Designing a nanobody against the AbiEii toxin

The target is the nucleotidyl transferase AbiEii toxin of a type IV toxin-antitoxin system from Actinomycetes: MERPGELSELQVTVAHLFFGLPEADGFLVAGGAALVASEMIMRPTEDIDLFTSAPTASVSQASRAFISALREVGFEVVVVQDAPTFCRLVVSRAAHETMVDLAVDSPPQQQPTVTVLGPTLAPLELAGRKLLALFGRAEARDFADVFVLADQFGKAALIEEAQRQDPGFDLVVLAQMVGTLGRFDDDEVPLHPQRAAAAIRFFKDWAEELHEA

The starting nanobody, numbered sequentially along its chain: DVQLVESGGGLVQAGGSLRVSCAASGRTSDIDAMGWFRQAPGKEREFVAAIRLVNGATYYADSVKGRFTISRDSAKNTVYLQMNSLKPEDTAVYYCAADVPHLEFGNIGEFAFDYWGQGTQVTVSS

Folding the sequences together gives this model.
């Protein structure tokens, strides 16, 4: 598979090392790196998100095996957070680094795909989870990604998928979170400058629609 | 790490109300959600309610919807469970739990919370 220009050689190498481990069985790629690898967004990403829903899989076992394998081939690994169902690593070599998250999360409902990073959550499910990121935390990159994804899939499809994935998804709360875009300066949202005004208008209109629903 | 301390449990008559609280300390920036589970004697621990700390989204078990309300005080890293219209079957040890960030996913009900308090007894007499 050809590497998208927005993924680094480090990210691909680190993902391949992970999926070469027996402990990686039952894990999938999600998040921003999956969106880039699936050619759904075109911005650089610094993170690799790996999740499992398999009852026999263990984030702790996978993270321990992964850390050992990374160090054996010369990567520096910093453990930022280590919990039974979630592990956050910073993996670096030379002047390059990436963050890698391993987590337990919801089972996929669609057949996973395969990207340059490995087994990957299906496109519509990735897009729905990005709306859930906006719903849950509303970071600048979440607005940028949802803007692009809503053009590809439509707002209704994103909402339906988010509702399917999260029983706590709520349109009143979504409207509140969409309304927080104004806390960012235009240059903090990772979109091409020519698209920034369109994105602001898009989310303003969407918040109004959600309030009227 | 994260420490969770419950308070407010006790004895109450059926039909009554009780409020329990949970204060989080330590590395609280690592917490995405806080919630409550309960365990009656001889039964498995069961989910009661949870709240996401950033957006305030709430989640309830069917058995408590309309009677229990979870809320937060984000300034103090504290969550509350207001329990109204209490029934004898609500008698249990109530445990506070805290969940770490999920990968841009909000499905609290399918994942184990990683941090747990010691529990507080709630007893509802008939």
């Amino acid at each position: 598979m050809e590497r998208p220009g927005e993924l680094s050689e480090l990210q691909v190498t680190v993902a391949h090392l992970f999926f070469g481990l027996p402990e990686a069985d039952g894990f999938l790629v999600a998040g921003g790196a999956a969106l880039v690898a699936s050619e759904m967004i075109m911005r650089p990403t610094e993170d690799i998100d790996l999740f499992t829903s398999a009852p026999t899989a263990s984030v702790s076992q996978a993270s321990r095996a992964f850390i050992s394998a990374l160090r054996e081939v010369g990567f520096e690994v910093v453990v930022v957070q280590d919990a039974p169902t979630f592990c956050r690593l910073v993996v670096s070599r030379a002047a390059h680094e990436t963050m890698v998250d391993l987590a337990v999360d919801s089972p996929p409902q669609q057949q996973p795909t395969v990207t340059v990073l490995g087994p990957t959550l299906a496109p519509l499910e990735l897009a729905g989870r990005k709306l859930l990121a906006l719903f849950g935390r509303a970071e600048a990159r979440d607005f940028a990604d949802v803007f692009v994804l809503a053009d590809q899939f439509g707002k209704a499809a994103l909402i339906e998928e988010a509702q399917r994935q999260d029983p706590g998804f709520d349109l009143v709360v979504l409207a509140q979170m969409v309304g927080t875009l104004g806390r960012f300066d235009d240059d903090e949202v990772p979109l091409h400058p020519q698209r920034a005004a369109a994105a602001i208008r898009f989310f303003k209109d969407w918040a109004e629609e959600l309030h009227e629903a | 790490d994260v420490q969770l301390v419950e308070s407010g449990g006790g004895l109450v008559q059926a039909g009554g109300s009780l409020r329990v609280s949970c204060a989080a300390s330590g590395r609280t920036s690592d917490i995405d959600a806080m919630g409550w589970f309960r365990q009656a004697p001889g039964k498995e621990r069961e989910f009661v309610a949870a709240i996401r700390l950033v957006n305030g989204a709430t989640y309830y078990a069917d058995s408590v919807k309309g009677r229990f309300t979870i809320s937060r005080d984000s300034a103090k890293n504290t969550v509350y469970l207001q329990m109204n219209s209490l029934k004898p079957e609500d008698t249990a040890v109530y445990y506070c739990a805290a969940d770490v960030p999920h990968l841009e996913f909000g499905n609290i009900g399918e994942f184990a919370f990683d941090y747990w308090g010691q529990g507080t007894q709630v007893t509802v007499s008939s």

All structures and binding effects here are computed predictions, not experimental measurements.

1. What do V54I and N55F do in CDR2? Val54 only grazes the target, while Asn55 hydrogen-bonds to the backbone of target Phe135 and rests against Val173 and Met177. The predicted effect is strongly negative, with no reliable binding pose. Phenylalanine cannot make that bond and may be too bulky, though Ile54 could share the blame.

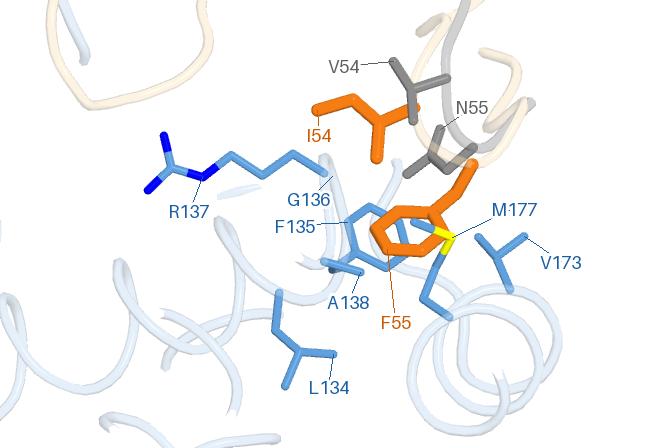
V54I and N55F overlaid on the starting pose near target Phe135, Val173 and Met177, with old side chains gray, new ones orange and target residues blue. Only one of the repeated predictions is pictured each time, with dashes for its possible hydrogen bonds; the discussion ignores those that don't recur across predictions.

2. How do Y59S and H102F fare? Tyr59 hydrogen-bonds to target Asp166 and lies against Gly168; His102 brushes target Val104 and Asp105. This mutant ranks far worse, and its placement is uncertain. Serine is probably too short to stand in for tyrosine, but neither replacement is tested alone.

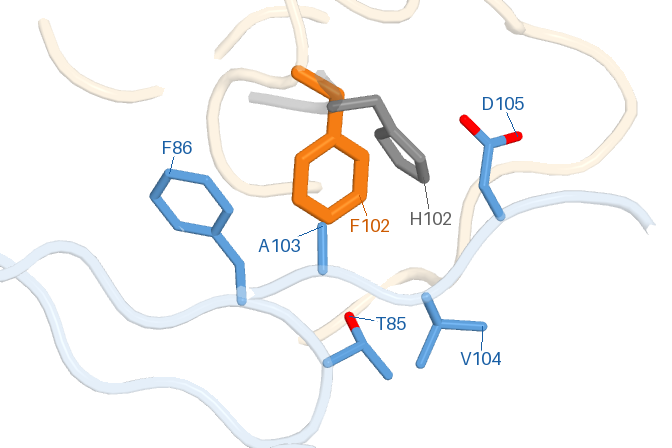
H102F near target Phe86, Val104 and Asp105.

3. What about D30S with D114H? Asp30 touches target Gln81, and Asp114 contacts target Pro84 and hydrogen-bonds to Thr85. The pair is predicted to be neutral, so the start remains the current lead. Ser30 makes no lasting contact, and His114 meets target Ala83 instead. Neither aspartate seems essential at this stage.

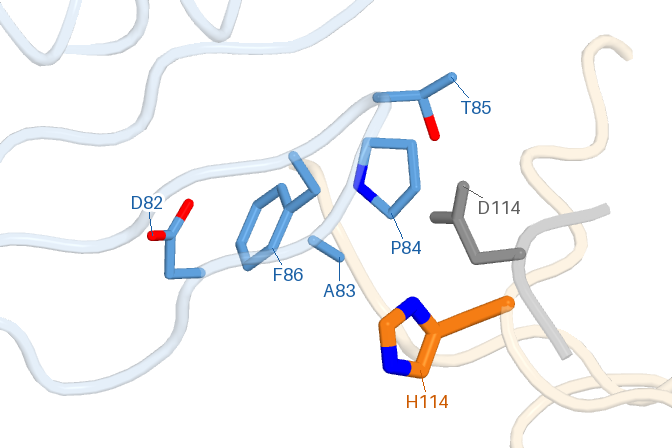
D114H beside target Ala83, Pro84 and Thr85.

4. What happens with two leucines, N55L and A57L? Asn55 bonds to the backbone of target Phe135, and Ala57 leans on the same residue. The result is a large predicted loss, without a dependable pose. Leucine suits greasy surfaces, but it gives up the Asn55 hydrogen bond and might also crowd position 57.

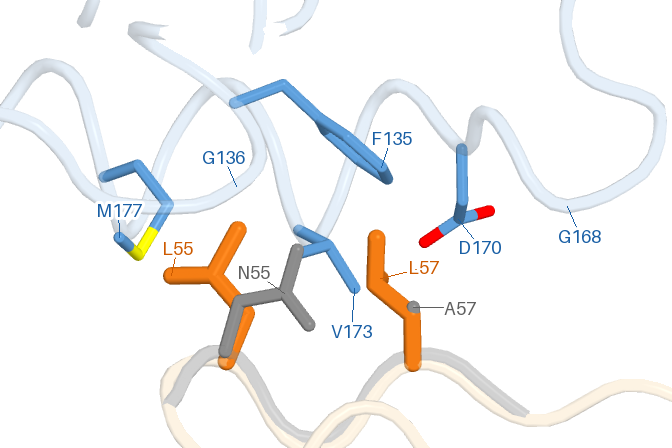
N55L and A57L overlaid on the starting pose near target Phe135, Val173 and Met177.

5. How does N55K do alongside A112N? Asn55 sits by target Phe135, Val173 and Met177, whereas Ala112 hardly reaches target Thr85. The mutant is predicted to bind far worse and cannot be placed reliably. Lysine can donate a hydrogen bond, but its length and charge probably suit this nonpolar patch poorly.

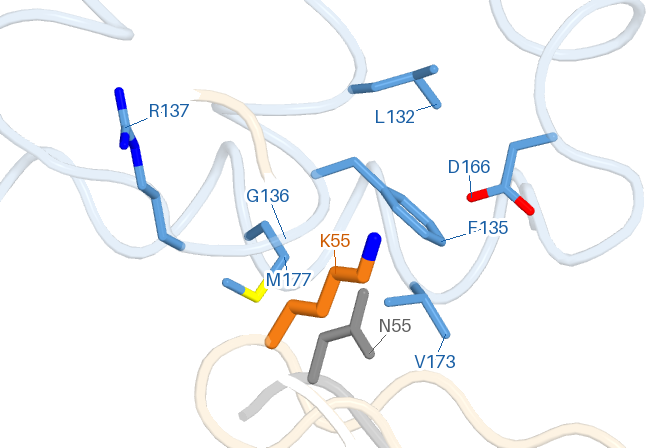
N55K near target Phe135, Val173 and Met177.

6. Do T58S and N107S make a difference? Thr58 skims target Gly168, and Asn107 hydrogen-bonds to target Ser106. The ranking barely moves, and neither is kept. Ser58 behaves much like threonine, while Ser107 trades the bond for faint contacts, suggesting that it contributes little.

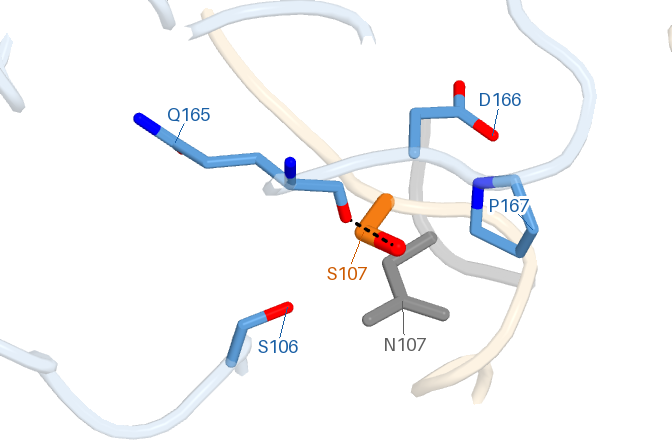
N107S near target Ser106, Gln165 and Asp166.

7. What follows from N55D and G106N? Asn55 has its bond to target Phe135, and Gly106 lightly touches target Leu132 and Asp166. The pair is predicted to be highly deleterious, leaving no trustworthy pose. Aspartate matches asparagine's shape but cannot donate a hydrogen bond to a backbone carbonyl. Every mutant replacing Asn55 also changes something else, yet their shared loss points to this small, neutral amide.

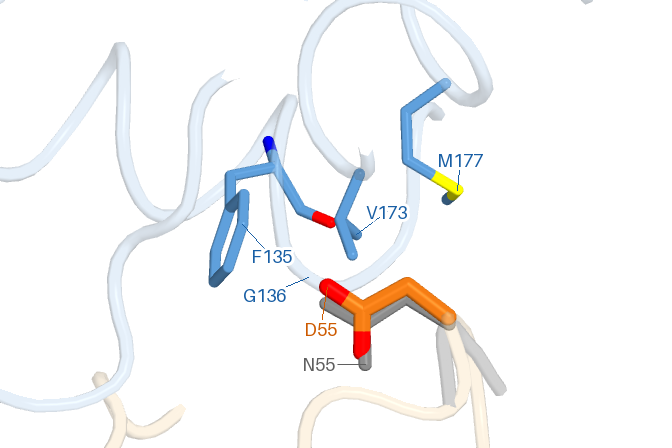
N55D overlaid on the starting pose near target Phe135, Val173 and Met177.

8. What do F105Y and G106R do in CDR3? Phe105 just reaches target Asp105, and Gly106 is only faintly in touch with target Leu132 and Asp166. This is a predicted gain, and the mutant becomes the current lead. Tyr105 lies against target Leu132, Ala133, Phe135 and Gly136, hydrogen-bonding to Asp166 and, through its own backbone, to Arg129. Arg106 bonds to target Thr85 and the backbone of Val104. Both supply new hydrogen-bond donors, so either may be responsible.

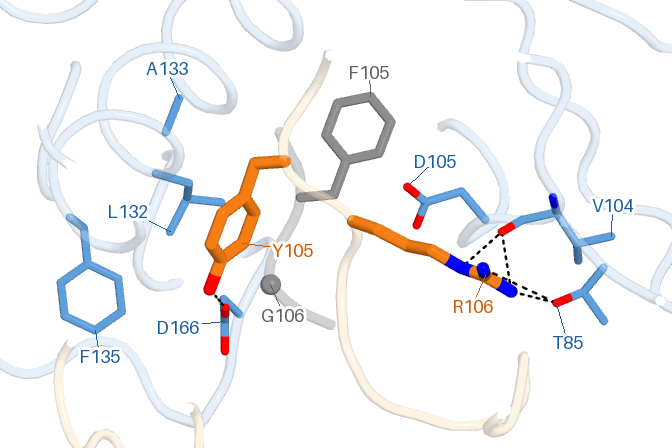
F105Y and G106R among target Thr85, Val104, Leu132, Phe135 and Asp166.

9. How does the loop respond to V100I, L103G and E104G? Val100 grazes target Gln81 and Phe86. Leu103 contacts target Asp47, Asp49, Met99 and Asp101, with a backbone bond to Arg137, and Glu104 touches target Phe51 close to Asp49. The mutant ranks better, and all three are carried forward. Ile100 presses against target Gln81, Ala83 and Phe86, while the glycines touch little. Fuller packing, relief of repulsion between binder Glu104 and target Asp49, or a freer loop could each contribute.

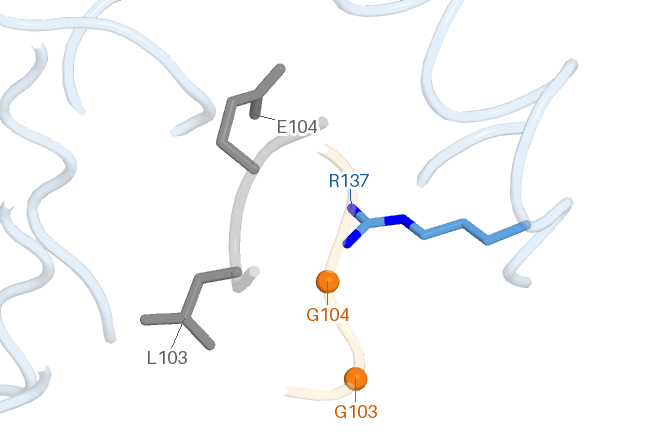
L103G and E104G near target Arg137, with the earlier binder overlaid on the new pose.

10. What comes of A57V and D99L? Ala57 touches target Phe135, and Asp99 has no consistent target contact. The predicted effect is positive, making this the current lead. Val57 reaches target Gly168 and Val173 as well as Phe135, plausibly filling the patch better. Leu99 stays out of contact but might reshape CDR3. Elsewhere, binder Asp30 gains a salt bridge to target Arg88, and binder His102 settles against target Phe51 and Asp101.

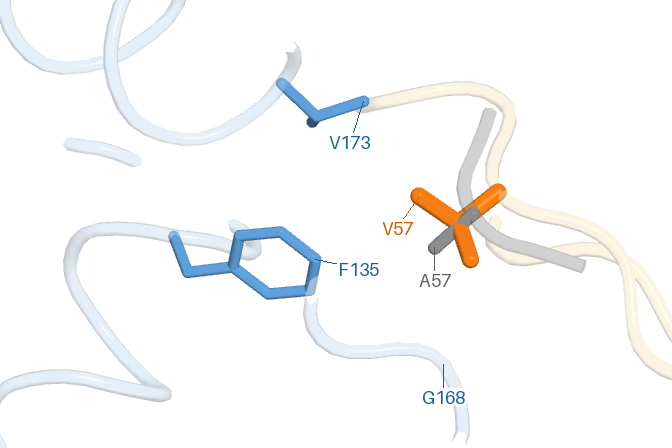
A57V beside target Phe135, Gly168 and Val173.

11. What is the effect of V57P with D114E? Val57 spans target Phe135, Gly168 and Val173, while Asp114 bonds to target Thr85 and touches Phe86. The mutant ranks far worse. Pro57 keeps only Phe135, Glu114 loses the Thr85 bond, and the Asp30 salt bridge disappears. Proline may distort CDR2, and glutamate may be too long for the bond.

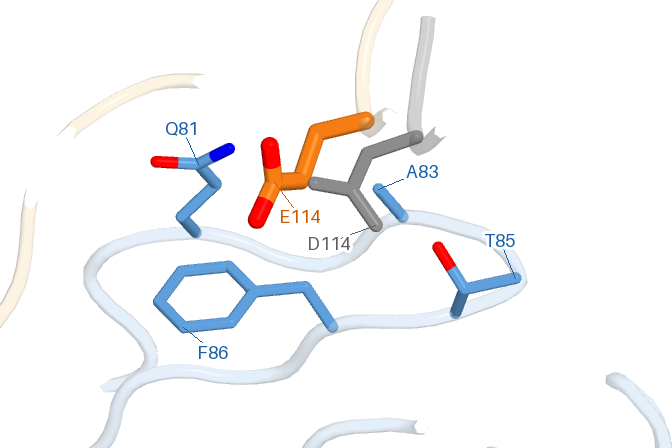
D114E near target Thr85 and Phe86.

12. Where do Y59R and I100P lead? Tyr59 bonds to target Asp166, and Ile100 rests on target Phe86. Binding is predicted to be much worse. Arg59 finds no stable partner despite the nearby acid, which suggests, as with serine, that tyrosine's shape matters. Pro100 still touches Phe86 but may strain the loop, since binder His102 and Gly103 lose hydrogen bonds.

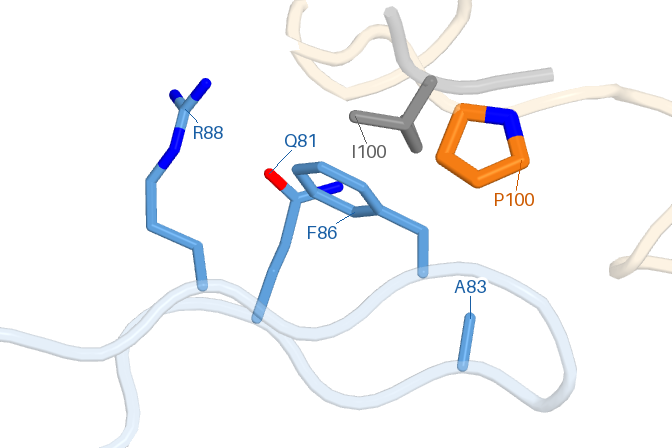
I100P near target Ala83, Phe86 and Arg88.

13. Do R27I and N107R change anything? Arg27 brushes target Val80 and Gln81; Asn107 hydrogen-bonds to target Ser106 and, through its backbone, to Asp105. The predicted effect is negligible, and the current lead stands. Ile27 stays peripheral, while Arg107 keeps the backbone bond and touches target Ser106 and Gln165. Position 107 again appears tolerant.

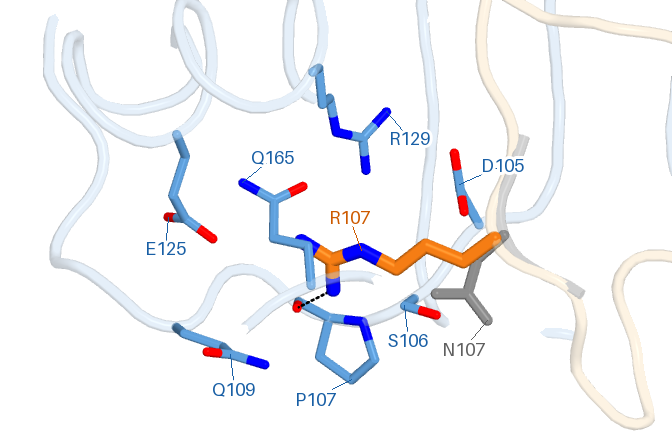
N107R near target Asp105, Ser106 and Gln165.

14. How do V57A and I100L compare with the current lead? Val57 covers target Phe135, Gly168 and Val173, and Ile100 meets target Phe86. This mutant ranks worse. Ala57 retains only Phe135, supporting valine as the better fit. However, Leu100 may contribute: it keeps Phe86, but nearby His102 loses its bond to target Asp105.

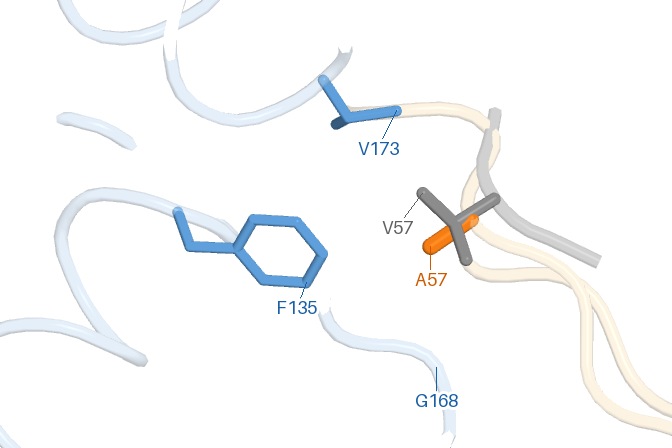
V57A beside target Phe135, Gly168 and Val173.

15. What do R27K and F113Y bring? Arg27 skims target Val80 and Gln81, and the backbone of Phe113 bonds to target Thr85. The outcome is a large predicted loss. The nanobody shifts, Lys27 drifts out of contact and Tyr113 only grazes Thr85. The binder's Asp30 and Arg52 salt bridges and its Asn55 hydrogen bond all break. The contacts do not explain why such conservative replacements move the pose.

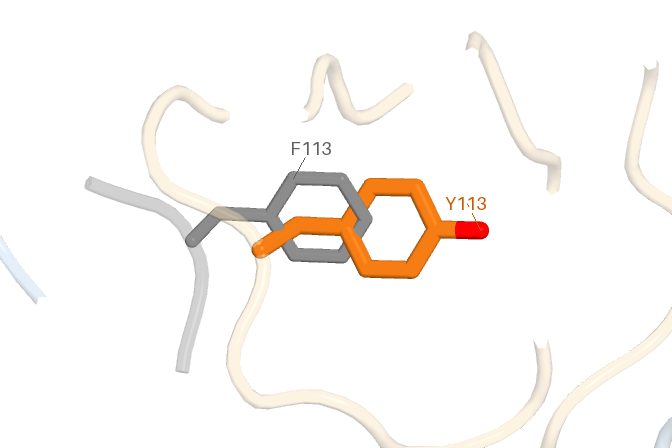
Close-up of F113Y, with no target residue near enough to be drawn.

The best design is mutant 10, which carries A57V, D99L, V100I, L103G, E104G, F105Y and G106R. It ranks far better than the start, and its interface is predicted with confidence: DVQLVESGGGLVQAGGSLRVSCAASGRTSDIDAMGWFRQAPGKEREFVAAIRLVNGVTYYADSVKGRFTISRDSAKNTVYLQMNSLKPEDTAVYYCAALIPHGGYRNIGEFAFDYWGQGTQVTVSS

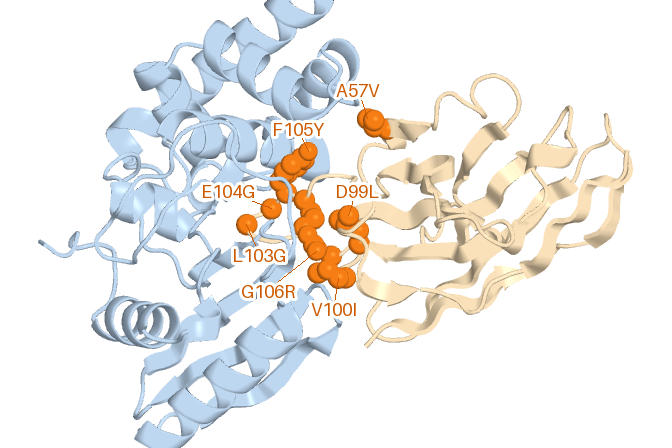
The final complex, with the target pale blue, the binder pale orange and side chains that differ from the start as orange spheres.

Against this target, the predictions favor a closely fitted CDR2. Asn55 supplies a neutral hydrogen bond to the backbone of target Phe135, and Val57 adds compact nonpolar packing beside it. Target Asp166 accepts hydrogen bonds from binder Tyr59 and Tyr105, plus a salt bridge from Arg52.

In CDR3, they favor isoleucine at 100 against target Phe86, glycines at 103 and 104 near target Asp49, and arginine at 106 reaching the backbones of target Thr85 and Val104. Binder His102 and Asp114 add bonds to target Asp105 and Thr85, respectively, while position 107 accepts varied polar side chains.

The predictions argue against replacing Asn55 or Tyr59, shrinking Val57, putting proline at 57 or 100, placing an acid near target Asp49, or assuming that conservative replacements are safe. Because replacements always come in groups here, each single-position preference remains an inference.